Engineer: How does a binder grip a surface where greasy methionines and an isoleucine lie among charged arginines and an aspartate? That is the problem posed by this largely helical site on a glutaredoxin domain-containing protein from Salvia splendens.

The target sequence is: MSTCCMCHAVKRLFCGMGVSPTVYELDHDPMGRDIEAALSHLLGGAAAMPVVFVGGKLVGPMDRVMAAHIGGALVPLLKEAGRALALK

The starting design, a 92-residue minibinder, is: PKAFIREVRRNIRFLKREIKKYKRKLKNGEKFPLFILESLLMFAEDVEDALRKQEKKHPDDKEYRRAIRRLIKILKRLIRELRELIKIKKAN

Analyst: All structures and binding effects here are model predictions, and experiments might show something different. The binder meets the site with its first two helices. Its Phe14 and Phe43 rest on a stretch that includes the target's Met6, Met62 and Met66, while its Arg10 pairs with target Asp63, and its Glu45 and Asp46 with target Arg12.

Engineer: The starting design is the current lead. How does a candidate with glutamine 54 to asparagine fare against it?

Analyst: About equally, by prediction. Gln54, on the binder's second helix, lies against target Cys5, whereas the shorter asparagine only grazes Cys5 and Ser2. That contact seems to contribute little, and the lead stays.

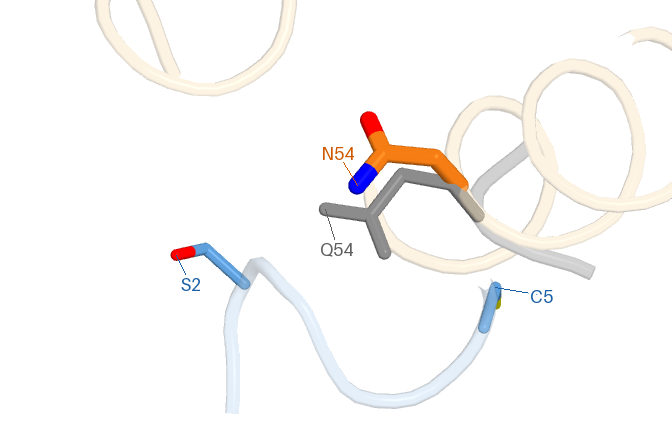
Glutamine 54 to asparagine beside target Ser2 and Cys5, with the old side chain gray, the new one orange and target residues blue, as in all the close-ups. Throughout, dashed lines are the polar contacts of just the one model drawn; some don't hold up in repeat predictions, and the text doesn't count them.

Engineer: Does aspartate 46 to glutamine enhance binding?

Analyst: No, it is predicted to reduce binding. The binder's Asp46, on the second helix, sits against target Ala9 and Arg12 and forms a salt bridge with the arginine. The candidate has no reliable pose, but a neutral amide cannot supply that charge pairing, which may explain the loss.

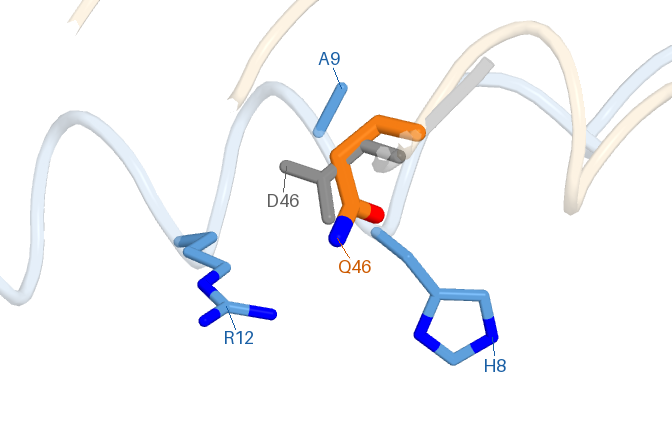
Aspartate 46 to glutamine, with target His8, Ala9 and Arg12.

Engineer: Would phenylalanine 14 to tyrosine be preferred over the current lead?

Analyst: No, the lead is expected to bind far better. Phe14, on the binder's first helix, covers target Asp63, Met66 and Ala67. Tyrosine adds only a hydroxyl, yet no dependable pose emerges. Perhaps this spot accommodates a polar ring tip poorly.

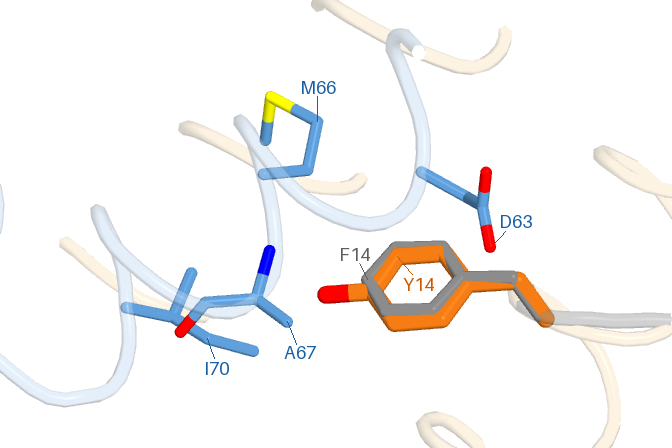
Phenylalanine 14 to tyrosine, laid onto the earlier pose, with target Asp63, Met66, Ala67 and Ile70.

Engineer: Which way does affinity move with phenylalanine 43 to valine?

Analyst: Steeply downward, in the prediction. From the binder's second helix, Phe43 nestles among target Met6, Met62 and Met66, whose flexible, sulfur-bearing side chains suit an aromatic ring. The valine candidate's placement is uncertain. Valine is also hydrophobic, but probably too short to fill that space.

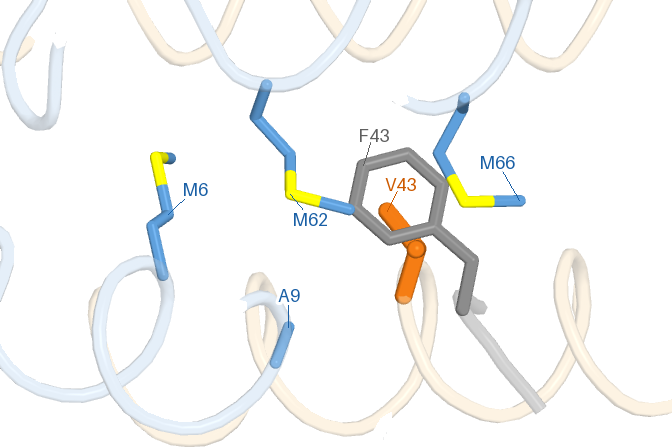
Phenylalanine 43 to valine, with target Met6, Ala9, Met62 and Met66.

Engineer: How does phenylalanine 43 to serine compare?

Analyst: It is predicted to fare far worse than the lead, also without a trustworthy pose. Serine offers the methionines neither bulk nor a nonpolar surface. Together with the valine result, this suggests the position needs a large hydrophobic group.

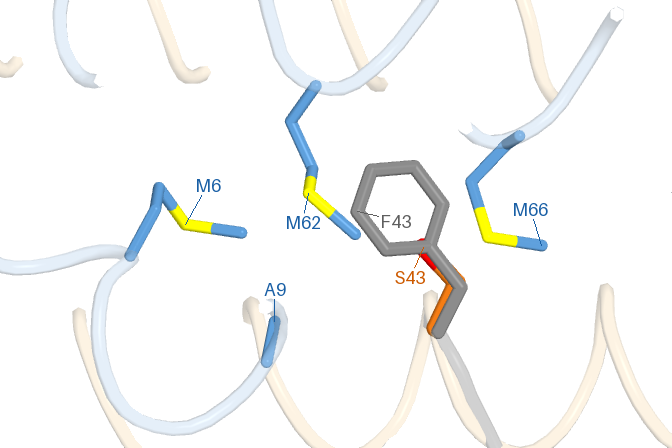
Phenylalanine 43 to serine, laid onto the earlier pose, with target Met6, Ala9, Met62 and Met66.

Engineer: Does combining methionine 42 to serine with alanine 50 to valine improve binding?

Analyst: No, computed binding weakens. On the binder's second helix, Met42 leans on target Arg12 and Ala50 on target Cys5. Serine may be too short, or valine too bulky, but with simultaneous mutations and no settled pose, neither can be singled out.

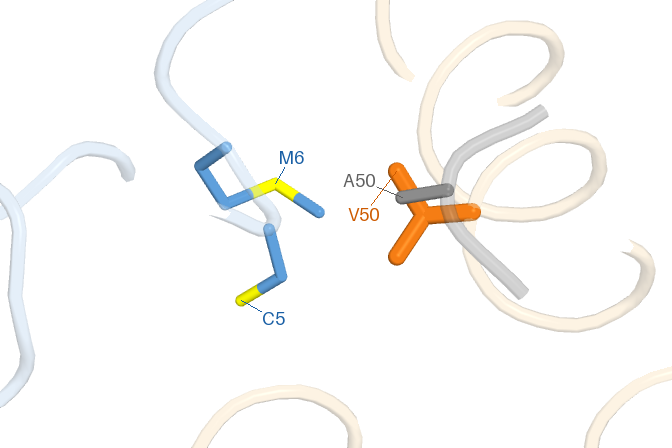
Alanine 50 to valine, with target Cys5 and Met6.

Engineer: Would methionine 42 to asparagine be preferred?

Analyst: No, neither it nor the lead is predicted to bind better. Asparagine lies against target Arg12 as methionine does, although the binder's Glu45 loses its salt bridge to that arginine. Apparently neither the methionine nor that bridge is essential. The lead is unchanged.

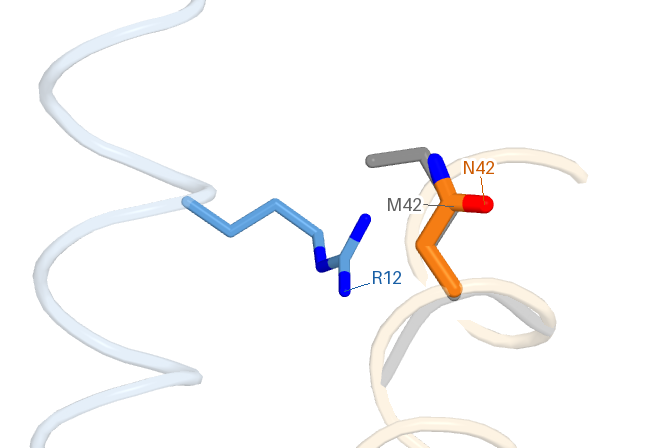
Methionine 42 to asparagine, with target Arg12.

Engineer: Where does affinity go with lysine 57 to glutamate?

Analyst: Predicted affinity stays about where it is. Lys57, toward the end of the binder's second helix, just brushes target Thr3, and glutamate makes no lasting contact. The sign of the charge seems unimportant here, so lysine stays.

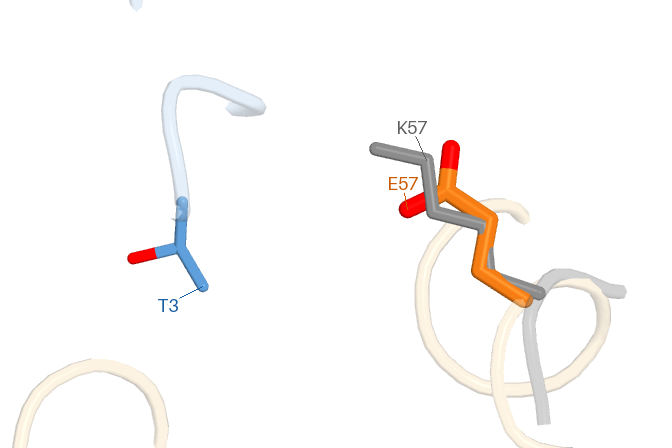
Lysine 57 to glutamate, with target Thr3.

Engineer: How does isoleucine 36 to valine, together with methionine 42 to glutamine, fare?

Analyst: Better, by prediction, and this candidate becomes the current lead. Both second-helix positions keep their partners, Val36 on target Ile70 and Gln42 on target Arg12. The binder's Phe35 shifts from target His69 to Ile70, and its Glu45 loses the bridge to Arg12. A smaller valine might let the helix settle differently, and glutamine may suit a charged neighbour, but neither mutation can take the credit alone.

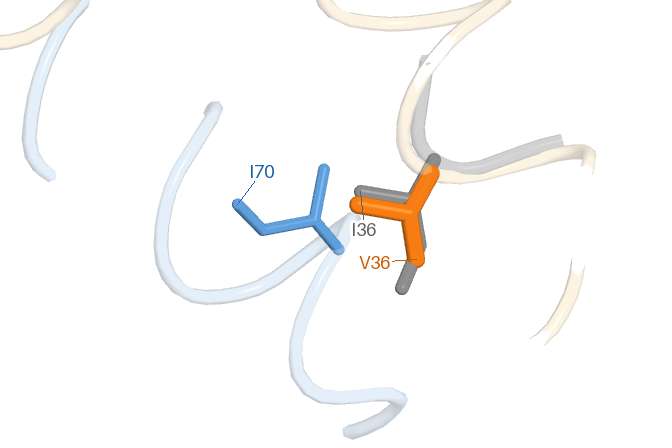
Isoleucine 36 to valine, with target Ile70.

Engineer: Does lysine 57 to methionine enhance binding?

Analyst: Yes, modelled binding improves, and the mutation is carried forward. In the previous lead, Lys57 only skims target Met1 and Cys5, whereas methionine settles against Cys5. The binder's Ala50 also gains contact with target Met6, while its Phe35 leaves Ile70. Since glutamate made no difference here, the benefit plausibly comes from a long, uncharged side chain that can pack.

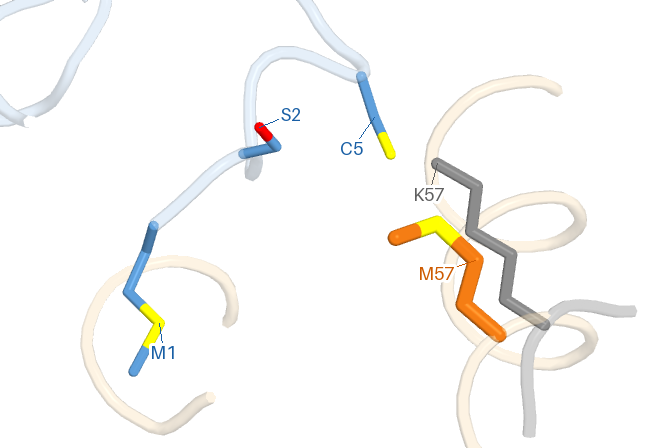
Lysine 57 to methionine, with target Met1, Ser2 and Cys5.

Engineer: Would phenylalanine 14 to glutamine, with valine 36 to isoleucine, be preferred?

Analyst: No, the current lead is predicted to bind far better. The candidate docks differently. Its Gln14 abandons target Asp63, Met66 and Ala67 to hydrogen-bond with the backbone of Thr3 and Cys5, and its Ile36 moves from target Ile70 to Met6, Met62 and Met66. The starting design holds the original pose with Ile36, so losing the ring is the likelier cause, though the mutations are not separated.

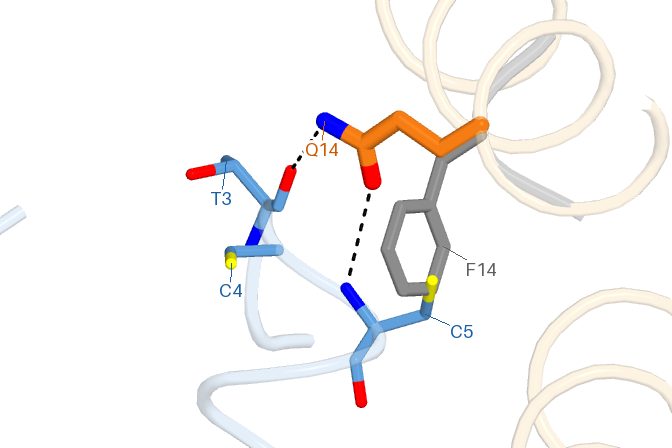
Phenylalanine 14 to glutamine, with the old binder laid onto the new pose, beside target Thr3, Cys4 and Cys5.

Engineer: Which way does glutamate 7 to valine move affinity?

Analyst: Upward, in the prediction, making this the current lead. Glu7, on the binder's first helix, lies against target Met6, while valine contacts Ala48 in a target loop. The binder's Phe35 also returns to target Ile70. A compact hydrophobic group probably suits these nonpolar neighbours better than a carboxylate, which is costly to shield from water.

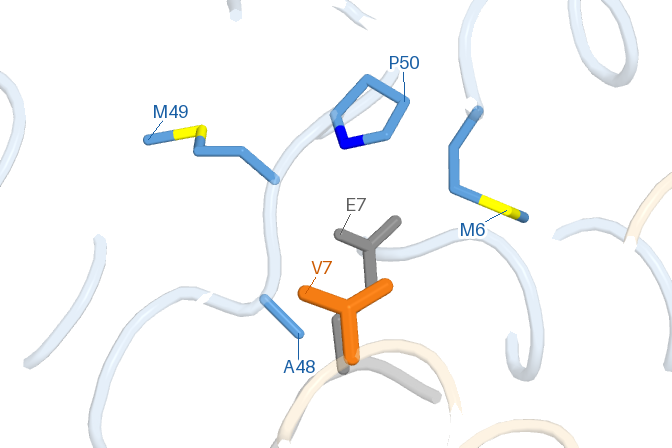
Glutamate 7 to valine, with target Met6, Ala48, Met49 and Pro50.

Engineer: How does lysine 87 to alanine fare?

Analyst: About the same as the lead, by prediction, so it is not kept. This position is on the binder's third helix, and neither side chain makes sustained contact with the target.

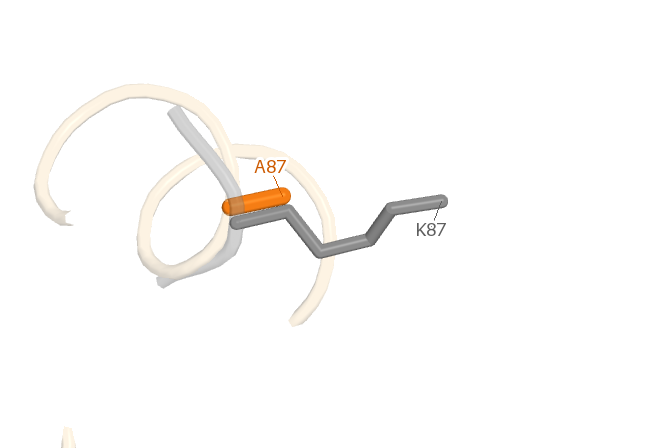
Lysine 87 to alanine, with no target residue close enough to draw.

Engineer: Is binding enhanced by phenylalanine 14 to leucine plus aspartate 46 to serine?

Analyst: No, expected binding falls sharply, and no convincing pose is found. Leucine replaces the flat ring over target Asp63, Met66 and Ala67, while serine removes the charge that pairs with target Arg12. Other substitutions at each position are unfavorable on their own, so both may contribute, in unknown shares.

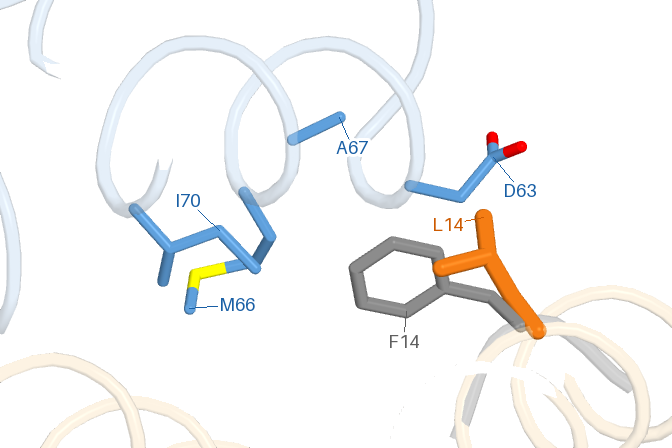
Phenylalanine 14 to leucine, laid onto the earlier pose, with target Asp63, Met66, Ala67 and Ile70.

Engineer: Would tyrosine 22 to arginine be preferred?

Analyst: No, neither has a predicted advantage, and the lead stands. From the binder's first helix, both side chains only graze target Ile70, probably too lightly for their chemistry to matter.

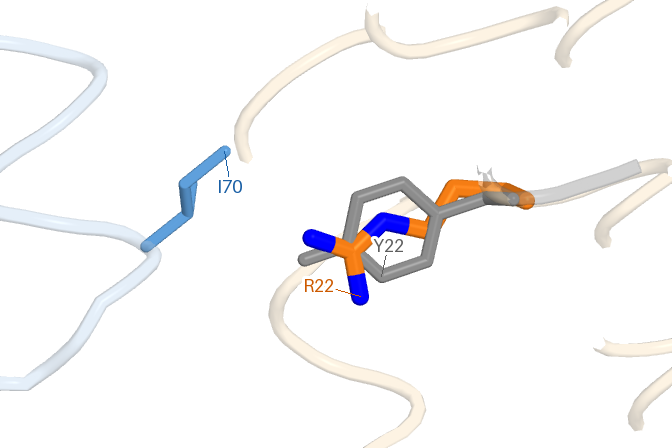
Tyrosine 22 to arginine, with target Ile70.

Engineer: Where does affinity go with lysine 23 to arginine and phenylalanine 35 to tyrosine?

Analyst: Essentially nowhere, as computed, so neither mutation is kept. Position 23, on the binder's first helix, has no stable target contact either way. Phe35 rests on target Ile70, whereas Tyr35 lies against His69 and hydrogen-bonds to its backbone. That looks like an even exchange of contacts.

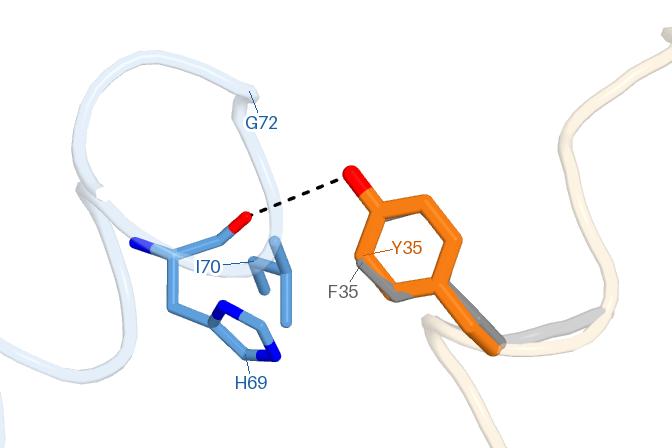
Phenylalanine 35 to tyrosine, with target His69, Ile70 and Gly72.

Engineer: How does phenylalanine 14 to tyrosine fare on the current lead?

Analyst: It is predicted to fare worse. This time there is a pose to inspect: the ring still covers target Asp63, Met66 and Ala67, and it adds a hydrogen bond to the backbone of Ala67. However, the binder's Glu18 loses contact with target Ile70, and its Phe43 with target Met6. Making room for the hydroxyl seems to cost more in packing than the bond repays.

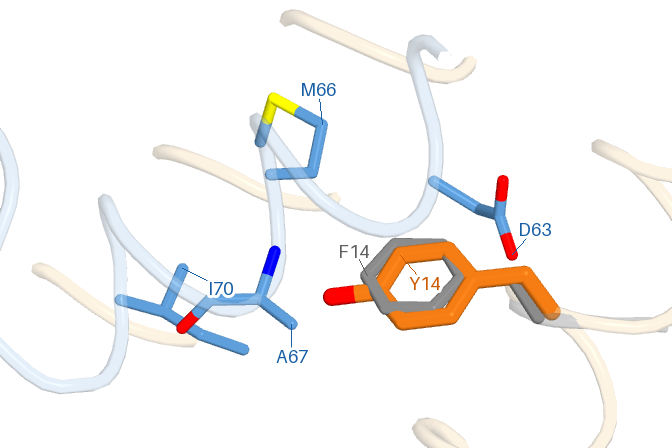
Phenylalanine 14 to tyrosine, with target Asp63, Met66, Ala67 and Ile70.

Engineer: Does aspartate 49 to tyrosine enhance binding?

Analyst: No, predicted binding is about unaltered, and the lead stays. Asp49, on the binder's second helix, has no regular partner. Tyrosine reaches target His8, and the binder's Lys53 now meets target Cys5. The contacts do not explain why this brings no gain.

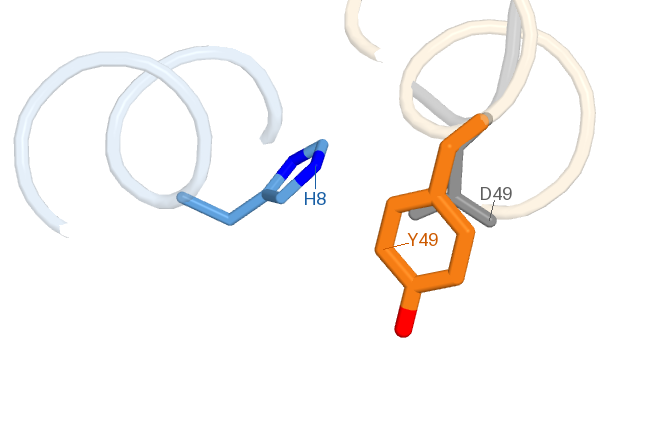
Aspartate 49 to tyrosine, with target His8.

Engineer: Which design comes out best overall?

Analyst: The current lead, carrying glutamate 7 to valine, isoleucine 36 to valine, methionine 42 to glutamine and lysine 57 to methionine. It is predicted to bind far better than the start, with a confidently modelled interface in which its Met57 now rests on target Thr3.

Its sequence is: PKAFIRVVRRNIRFLKREIKKYKRKLKNGEKFPLFVLESLLQFAEDVEDALRKQEKMHPDDKEYRRAIRRLIKILKRLIRELRELIKIKKAN

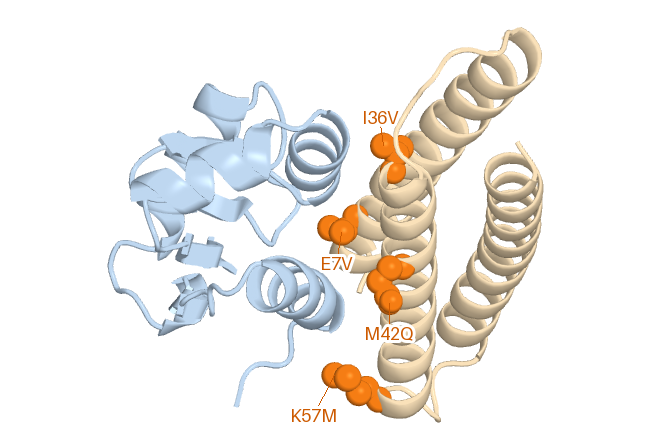
The whole final complex, with the target pale blue, the binder pale orange and the side chains that differ from the start as orange spheres.

Engineer: So what does this target want from a binder?

Analyst: The predictions favor phenylalanine at binder position 14, over target Asp63, Met66 and Ala67, and at 43, among target Met6, Met62 and Met66. They favor aspartate at 46 to pair with target Arg12. Around that core, they reward a compact hydrophobic residue at 7, near target Ala48, and methionine at 57, near target Thr3 and Cys5. Valine 36 against target Ile70 and glutamine 42 against target Arg12 are favored as a pair. The binder's Arg10 salt bridge to Asp63 and Ser39 hydrogen bond to His69 remain in the final model, but their importance is untested.

The predictions argue against shrinking the side chain at 43, replacing Phe14 even with tyrosine, or swapping Asp46 for a neutral residue. They also give no reason to prize an extra contact or hydrogen bond for its own sake, particularly when it disturbs the packing around those two phenylalanines.